# Side-chain preferences of an antibody Fv modelled against ribosomal protein uL23

An alanine ends the chain of large ribosomal subunit protein uL23 from unclassified Gammaproteobacteria, the target studied here, and in the starting design this terminal residue lay against two heavy-chain loops of an antibody Fv. All structures and changes in binding were computed, and none was checked by experiment.

Target sequence: MRKEKLYKVLLEPHVSEKANKSMVNERQYAFKVDKNANKSDVKTAVEKMFNVNVKSVNICNFKGGNLTRQGKAVGKRASWKKAYIILTSGQEINLA

Starting design: VH: QVQLQQSGDDLVKPGASVKLSCKASGYTFANYMMDWIKQRPGQGLEWIGRIFPRSSFDYYNEIFKGKATLTVDISSSTAYIQLSSLSSEDSAVYFCARYRFITLSLDYWGQGTSVTVSS VL: DIQMTQSPASLSASVGETVTITCRTSGDVDDKVAWYQQKQGKSPQLLVYNANILADGVPSRFSGSGSVTQYTLKISSLQPEDFGNYYCQHTEGLESTFGGGTKVEIK

In silico complex, binder last:
């Protein structure tokens, strides 16, 4: 995977109460990822960027749509995916 | 106390290369990404690129590919930028700044290093 | 690619006035906007991240707001030390971009 594609795969960390509990207890991390990313893309991006080994990736899809404020179109919400990543034993990512 | 101490200012000849350093202290260097930013005299900020210390994964603003190379030395907590084939357009102040992934922002900046390319 | 347009390019205001700086984006950036202050001859300093969260140690006269494609930095009751340049920044994936900047002149 080329570096240009890698940096577009992981959009941001997804920090929520559920994601935080999973990071502490199960080495599970959540990211918002590009709508066109597959499990292999996400695995490669996380492993290359953070120098870790990924045990598994699960993906949940979110559809985009138009955004309105006060009855007027103000932009578009892009489609995106949420990826849940479990690292191999003994590894962690610092999302600071 | 977080500090980013950058190397001293440089006067260089056209066509040469220069390597600038940014020494970090007061935090665990490997846990934060590092950005480099260019500012020409009287002009705005231009993002050059970002490096992930643990992996040395680096990526660049398209206009700086081939111009800038980012590296790190974790043992000395130091980030580097090498600028090649210098021309007058490269005369600027170069900043390093600590990038926080969770906030998507640059929370601490070095003091800047001025590079002047003589004509 | 998301483009950012920062306005105005410059402004002058008296001490005690309130000023507003705007950053517009070509697409939804999901509040992933930061603001920086650069005093003359100094390094930039983070003021606001995630559109509206004030960084540690930043005076409460600074505030960020906005959503979707329009983001605003407000400086209430300008002080002499607020003179300088202000920049917005957004991040798309792991790539970052700065706005063109706004010069704030006191008096």
């Amino acid at each position: 995977m080329r570096k240009e594609k890698l940096y577009k795969v992981l959009l941001e960390p997804h920090v929520s109460e559920k994601a935080n509990k999973s990071m502490v207890n199960e080495r599970q991390y959540a990211f918002k990822v590009d709508k066109n990313a597959n499990k292999s893309d996400v695995k490669t991006a996380v492993e290359k960027m953070f120098n870790v080994n990924v045990k598994s990736v699960n993906i949940c899809n979110f559809k985009g749509g138009n955004l309105t404020r006060q009855g007027k179109a103000v932009g578009k919400r892009a489609s995106w995916k949420k990826a849940y990543i479990i690292l191999t034993s003994g590894q962690e990512i610092n999302l600071a | 106390q977080v500090q980013l101490q950058q190397s001293g200012d440089d006067l260089v000849k056209p066509g040469a290369s220069v390597k600038l350093s940014c020494k970090a202290s007061g935090y665990t260097f490997a846990n934060y990404m590092m950005d480099w930013i260019k500012q020409r005299p009287g002009q705005g900020l231009e993002w050059i690129g970002r490096i992930f210390p643990r992996s040395s994964f680096d990526y660049y603003n398209e206009i700086f590919k081939g111009k800038a190379t980012l590296t790190v030395d974790i043992s000395s907590s130091t980030a580097y930028i090498q600028l090649s084939s210098l021309s007058s357009e490269d005369s600027a102040v170069y900043f390093c700044a600590r990038y926080r992934f969770i906030t998507l922002s640059l929370d601490y900046w070095g003091q800047g290093t001025s590079v002047t390319v003589s004509s | 690619d998301i483009q950012m347009t920062q306005s105005p390019a410059s402004l002058s205001a008296s001490v005690g006035e309130t000023v507003t700086i705007t950053c517009r984006t070509s697409g939804d950036v999901d509040d992933k906007v930061a603001w920086y202050q650069q005093k003359q001859g100094k390094s930039p300093q983070l003021l606001v991240y995630n559109a509206n969260i004030l960084a540690d140690g930043v005076p409460s006269r600074f505030s960020g707001s906005g959503s979707v494609t329009q983001y605003t930095l407000k400086i209430s009751s300008l002080q002499p030390e607020d003179f300088g340049n202000y920049y917005c920044q957004h991040t798309e994936g792991l790539e970052s971009t700065f706005g063109g900047g706004t010069k704030v002149e006191i008096k």

Each candidate was built on the best design so far, termed the template, and compared with it. Numbering is sequential along each chain. Binder residues are labelled heavy or light, and all others belong to the target.

## 1. Heavy 100 and light 93

Heavy Arg100Lys with light Gly93Ile was, by prediction, a gain for binding. In CDR-L3, glycine had only grazed the target, whereas isoleucine packed against Leu10, Leu11, Glu12, Pro13, Phe31 and Met49 and made a backbone hydrogen bond with Leu11. Heavy 100, in CDR-H3, merely brushed Ala96 before and after, so covering the largely nonpolar patch was the likelier cause. Both substitutions entered the template.

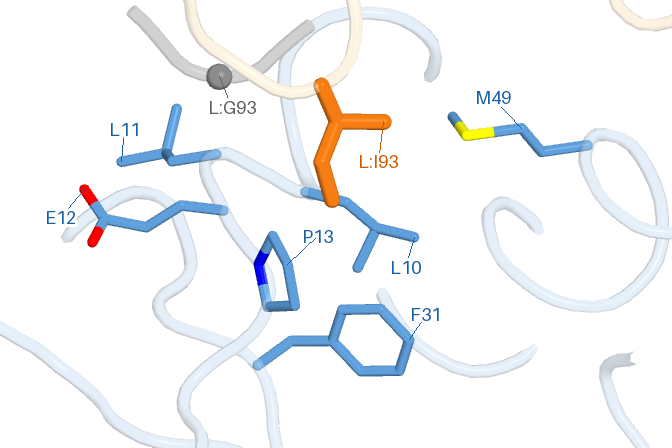
Light Gly93Ile beside Leu10 to Pro13, Phe31 and Met49, with the old binder overlaid on the new pose (old side chain gray, new orange, target blue). Throughout, dashed lines are the polar contacts of just the one model drawn; the text follows the consensus of the predictions, so the two can differ.

## 2. Heavy 32 and light 32

With heavy Tyr32Phe and light Lys32Pro, the template was expected to remain the better binder. Either ring in CDR-H1 rested on Ala96, but proline in CDR-L1 gave up the lysine's contact with Glu12. Removing a positive charge beside that acid probably hurt.

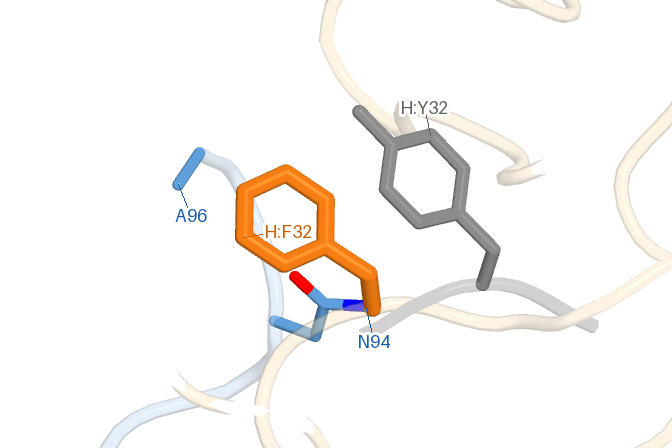
Heavy Tyr32Phe with Asn94 and Ala96.

## 3. Heavy 104 and light 28

Given heavy Leu104Phe and light Asp28Glu, the Fv was predicted to bind worse. Phenylalanine in CDR-H3 kept Pro13 and added Val15, while glutamate in CDR-L1 traded a salt bridge with Arg77 for packing on Leu67. Light Glu95 also lost its bridge to Lys8, and the lost charge pairs may have outweighed the added packing.

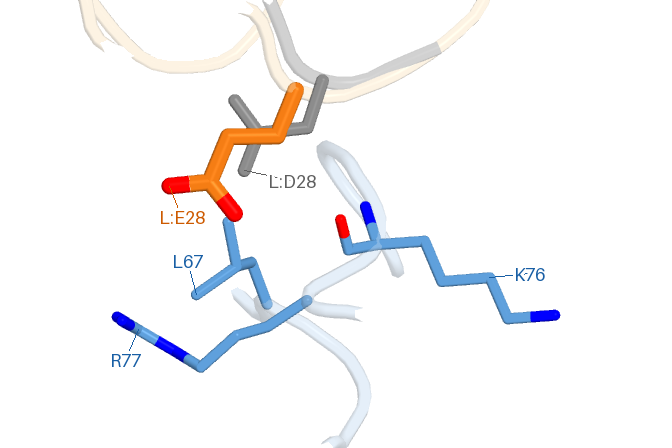
Light Asp28Glu with Leu67, Lys76 and Arg77, the old binder overlaid on the new pose.

## 4. Heavy 32 and light 94

The modelled interaction of the heavy Tyr32Ile, light Leu94Phe variant lost strength against the template. Phenylalanine in CDR-L3 retained Tyr7 and Met49 and reached Leu10. Isoleucine, however, left Ala96, suggesting that an aromatic ring covered the target's terminus better.

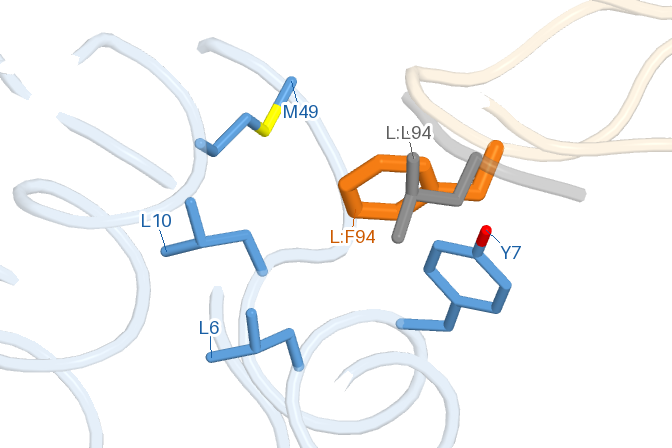
Light Leu94Phe with Leu6, Tyr7, Leu10 and Met49.

## 5. Heavy 101 and 104

Heavy Phe101His with heavy Leu104Phe amounted to a large predicted loss. Heavy Phe101 had packed on Pro13, Phe50 and Leu95, with its backbone bonded to Ala96, and heavy Leu104 had touched Pro13. The candidate could not be placed reliably. Because heavy Leu104Phe had appeared in a milder loss, suspicion fell on the polar histidine in a hydrophobic site.

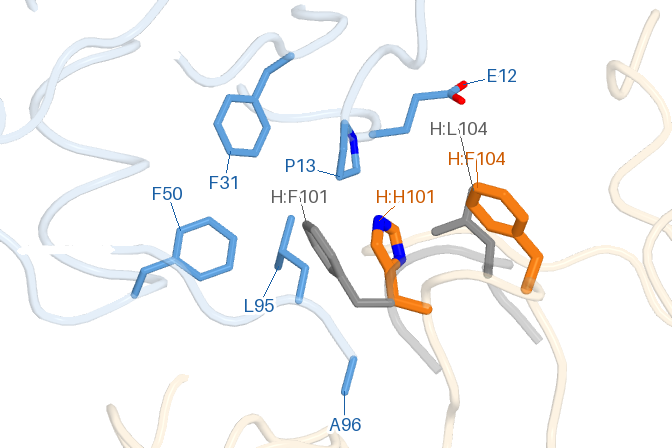
Heavy Phe101His and Leu104Phe with Glu12, Pro13, Phe31, Phe50, Leu95 and Ala96.

## 6. Heavy 31 and 52

After heavy Asn31Ser and heavy Phe52Trp, the template was still computed to be the stronger binder. Serine in CDR-H1 lost the backbone hydrogen bond to Ala96, a plausible cost. Tryptophan in CDR-H2 covered Met49 and Phe50 as phenylalanine had, gaining no new partner for its bulk.

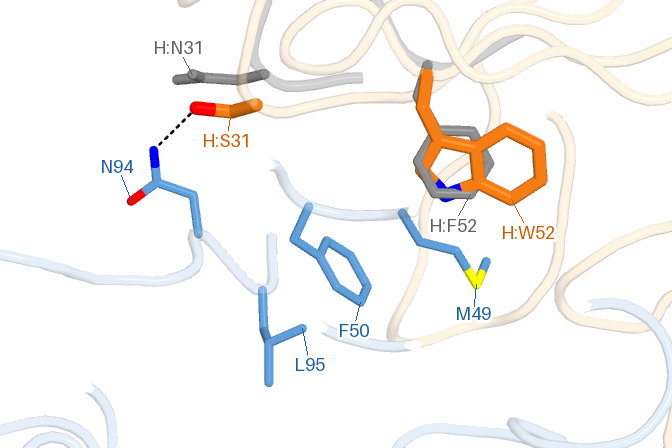
Heavy Phe52Trp and Asn31Ser with Met49, Phe50, Asn94 and Leu95.

## 7. Heavy 54 and 59

With heavy Arg54Phe and heavy Tyr59Glu, both in CDR-H2, the Fv was expected to bind far worse. The arginine had skimmed Asn51 and Asn94, and the tyrosine had packed on Tyr7 and Lys8. No dependable pose emerged, so the cause remained open, although exchanging a packing ring for an acid may have contributed.

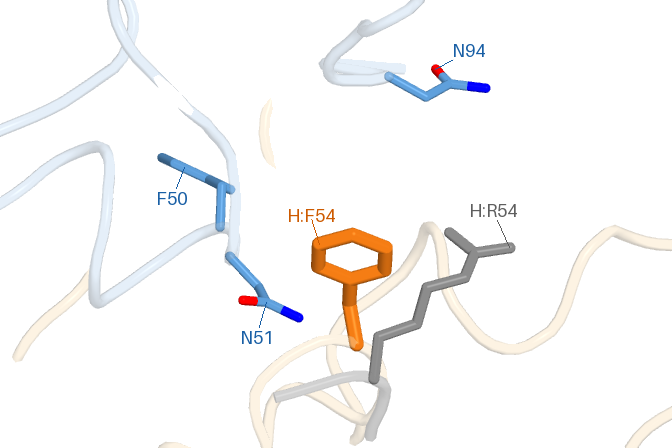
Heavy Arg54Phe with Phe50, Asn51 and Asn94.

## 8. Heavy 59 and 104

The heavy Tyr59Met, heavy Leu104Ile variant made a weaker predicted interaction than the template. Methionine kept Tyr7 but released Lys8, and isoleucine left Pro13, only grazing Glu12. A new salt bridge from heavy Asp58 to Lys3 apparently did not make up for the reduced packing.

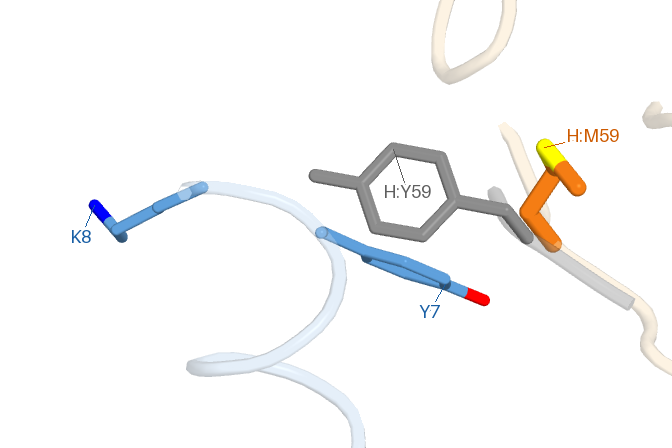
Heavy Tyr59Met with Tyr7 and Lys8.

## 9. Heavy 55 and light 30

Heavy Ser55Leu with light Asp30Arg was modelled as a loss for binding. Leucine in CDR-H2 gained contacts with Lys3, Tyr7, Lys48 and Met49 but could not reproduce serine's hydrogen bond to the Met49 backbone. Arginine in CDR-L1 removed a like-charge pairing with Glu12, yet forfeited a salt bridge to Arg77. These polar links may have been worth more than their replacements.

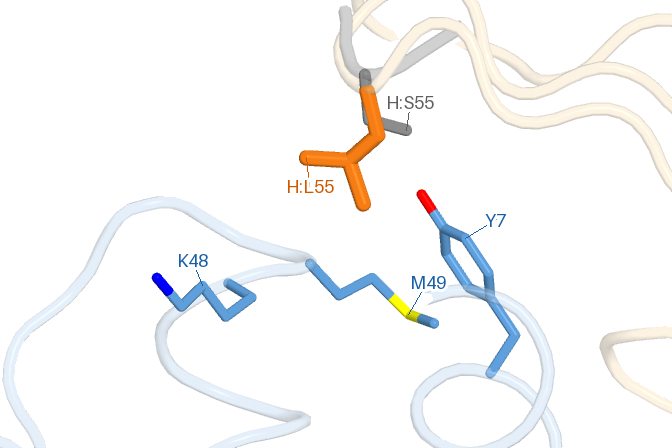
Heavy Ser55Leu with Tyr7, Lys48 and Met49, the old binder overlaid on the new pose.

## 10. Heavy 31 and light 94

Set against heavy Asn31Gly and light Leu94Asn, the template kept its predicted lead. The original residues had supplied a backbone bond to Ala96 and packing on Tyr7 and Met49, respectively. The new pose was too uncertain to interpret, though asparagine would be expected to suit that nonpolar surface poorly.

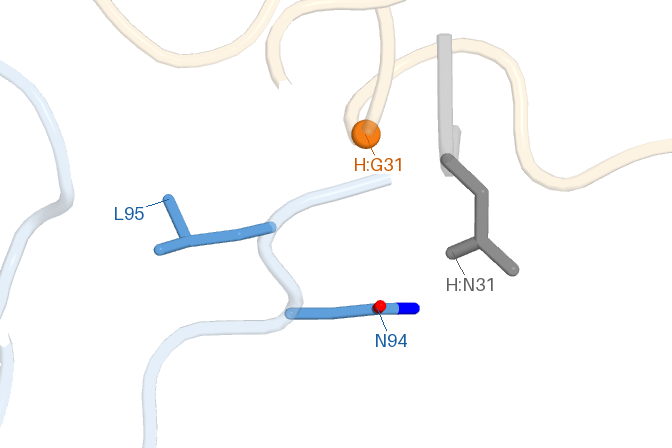
Heavy Asn31Gly with Asn94 and Leu95.

## 11. Heavy 57 and light 30

Heavy Phe57Leu and light Asp30Leu left the Fv binding worse in the prediction. In CDR-H2, leucine kept Tyr7 but exchanged Met49 for Lys3. Light 30 lost its bridge to Arg77, which light Asp31 took over. Light Ile93 meanwhile lost Pro13 and its backbone bond to Leu11, perhaps the greater cost.

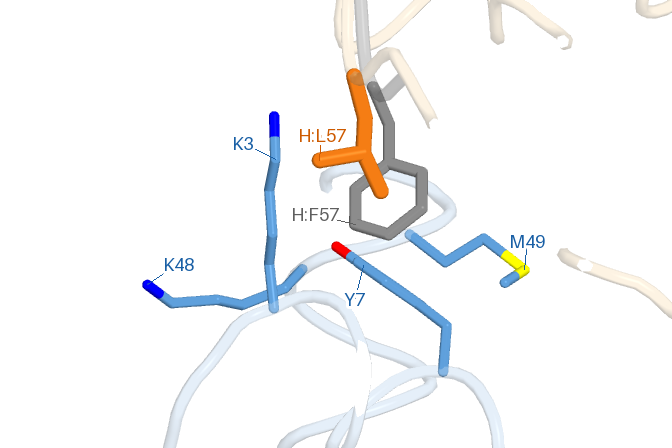
Heavy Phe57Leu with Lys3, Tyr7, Lys48 and Met49.

## 12. Heavy 31 and light 92

The computed interaction of the heavy Asn31Gln, light Glu92Ile variant gained strength over the template. The longer glutamine preserved the backbone bond to Ala96 and added packing and a hydrogen bond with Asn94. Isoleucine in CDR-L3 lay on Leu11 as glutamate had, but without a negative charge in the vicinity of Glu12. Either could have helped, and both were carried forward.

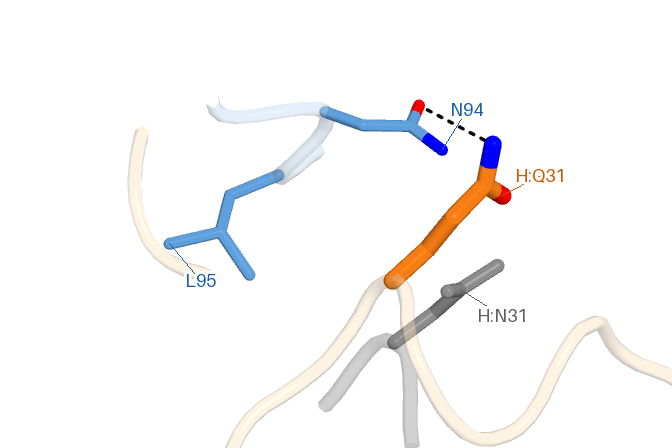
Heavy Asn31Gln with Asn94 and Leu95.

## 13. Heavy 52 and light 30

Heavy Phe52Pro with light Asp30Glu came out as a predicted loss. Glutamate kept aspartate's salt bridge, in this template made to target Lys32. Proline abandoned Phe50 and scarcely reached Met49, and heavy Ser55 lost its hydrogen bond, pointing to the missing ring as the likelier cause.

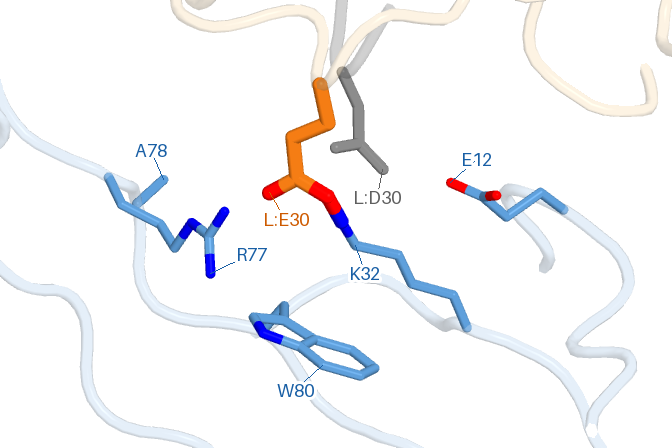
Light Asp30Glu with target Glu12, Lys32, Arg77, Ala78 and Trp80.

## 14. Heavy 32 and 102

With heavy Tyr32Asn and heavy Ile102Val, the template was expected to remain much the better binder. Valine in CDR-H3 added contacts with Val15 and Leu95, but asparagine hardly touched Ala96, where tyrosine had packed. Heavy Gln31 and heavy Phe101 both lost their backbone bonds to Ala96, so a loosened hold on the terminus probably dominated.

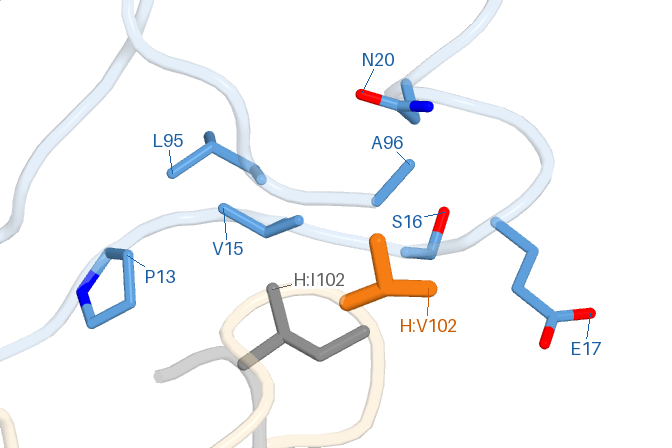
Heavy Ile102Val with Pro13, Val15, Ser16, Glu17, Asn20, Leu95 and Ala96.

## 15. Heavy 31 and light 93

On reverting through heavy Gln31Asn and light Ile93Gly, the Fv was predicted to bind worse. Asparagine still touched Asn94 but lost the hydrogen bonds to it and to Ala96. Glycine kept the backbone bond to Leu11 while shedding all packing on Leu10 to Pro13 and Phe31. Both losses plausibly contributed.

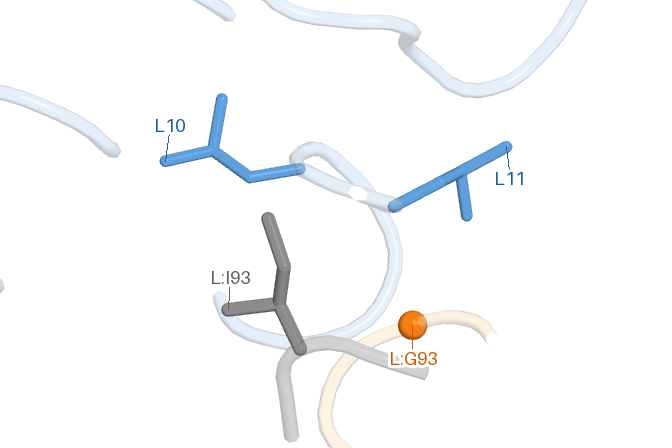
Light Ile93Gly with Leu10 and Leu11, the old binder overlaid on the new pose.

## 16. Light 29 and 93

The light Val29Ile, light Ile93Gly variant lost strength in its modelled interaction. Position 29, in CDR-L1, went from grazing Glu12 to no stable contact, and glycine again vacated the nonpolar patch. This repetition supported a role for the light Ile93 side chain, although it was never changed alone.

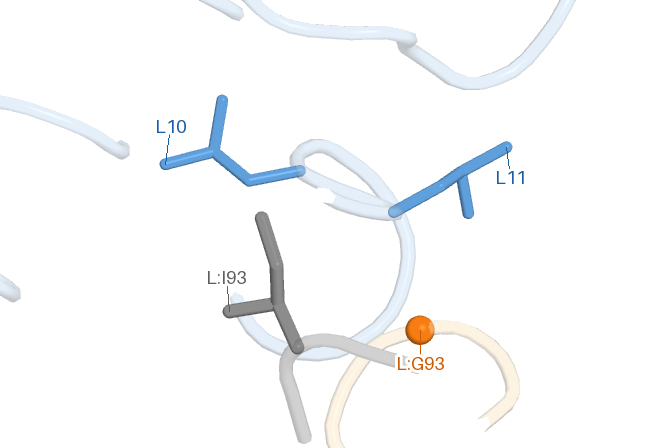
Light Ile93Gly with Leu10 and Leu11, the old binder again overlaid on the new pose.

## 17. Heavy 102 and light 92

Heavy Ile102Leu with light Ile92Gln was a predicted gain for binding. Leucine kept the packing on Ala96 and added a backbone hydrogen bond to it, which may have secured the terminus. Glutamine lay on Leu11 as isoleucine had, and heavy Lys65 formed a salt bridge with Glu4. Both substitutions were retained.

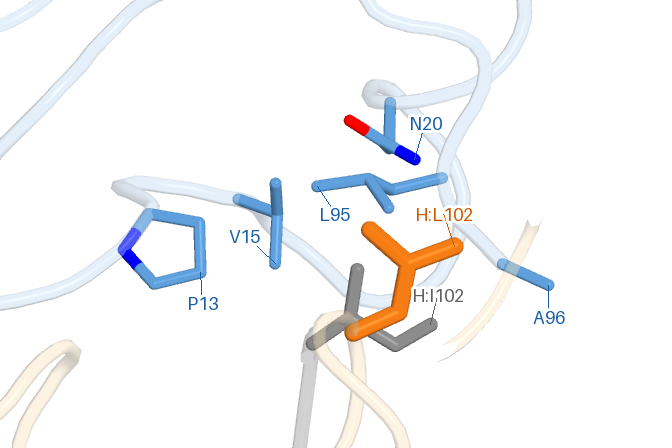
Heavy Ile102Leu with Pro13, Val15, Asn20, Leu95 and Ala96.

## The resulting design and what the predictions favored

Candidate 17 was the best overall, carrying heavy Asn31Gln, Arg100Lys and Ile102Leu and light Glu92Gln and Gly93Ile. It was predicted to bind far better than the starting design, with moderate confidence in its interface.

Final design: VH: QVQLQQSGDDLVKPGASVKLSCKASGYTFAQYMMDWIKQRPGQGLEWIGRIFPRSSFDYYNEIFKGKATLTVDISSSTAYIQLSSLSSEDSAVYFCARYKFLTLSLDYWGQGTSVTVSS VL: DIQMTQSPASLSASVGETVTITCRTSGDVDDKVAWYQQKQGKSPQLLVYNANILADGVPSRFSGSGSVTQYTLKISSLQPEDFGNYYCQHTQILESTFGGGTKVEIK

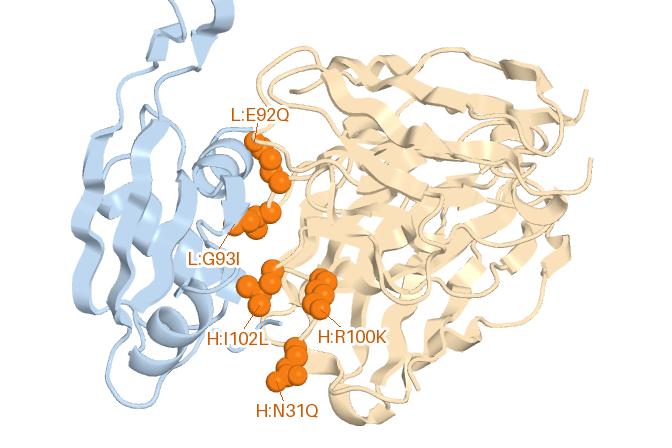
The final complex, with the target pale blue, the binder pale orange and side chains that differ from the start as orange spheres.

Since substitutions came in pairs, the preferences at single positions were inferences. The predictions favored a close hold on the target's terminus, with glutamine at heavy 31 reaching Asn94, tyrosine at heavy 32 covering Ala96, and backbone bonds to Ala96 from heavy Gln31, Phe101 and Leu102. They also favored hydrophobic cover of the patch around Pro13 and Phe31 by light Ile93, heavy Phe101 and heavy Leu104, and of Tyr7, Met49 and Phe50 by heavy Phe52, heavy Phe57 and light Leu94.

Around this core, the preferred designs kept heavy Tyr59 against Lys8, heavy Ser55 bonded to the Met49 backbone, light Lys32 beside Glu12, an uncharged light 92, and aspartates at light 28 and 30 facing target Arg77 and Lys32. The predictions argued against polar or much smaller side chains at the packing positions, and against extra bulk gained at the expense of hydrogen bonds or salt bridges.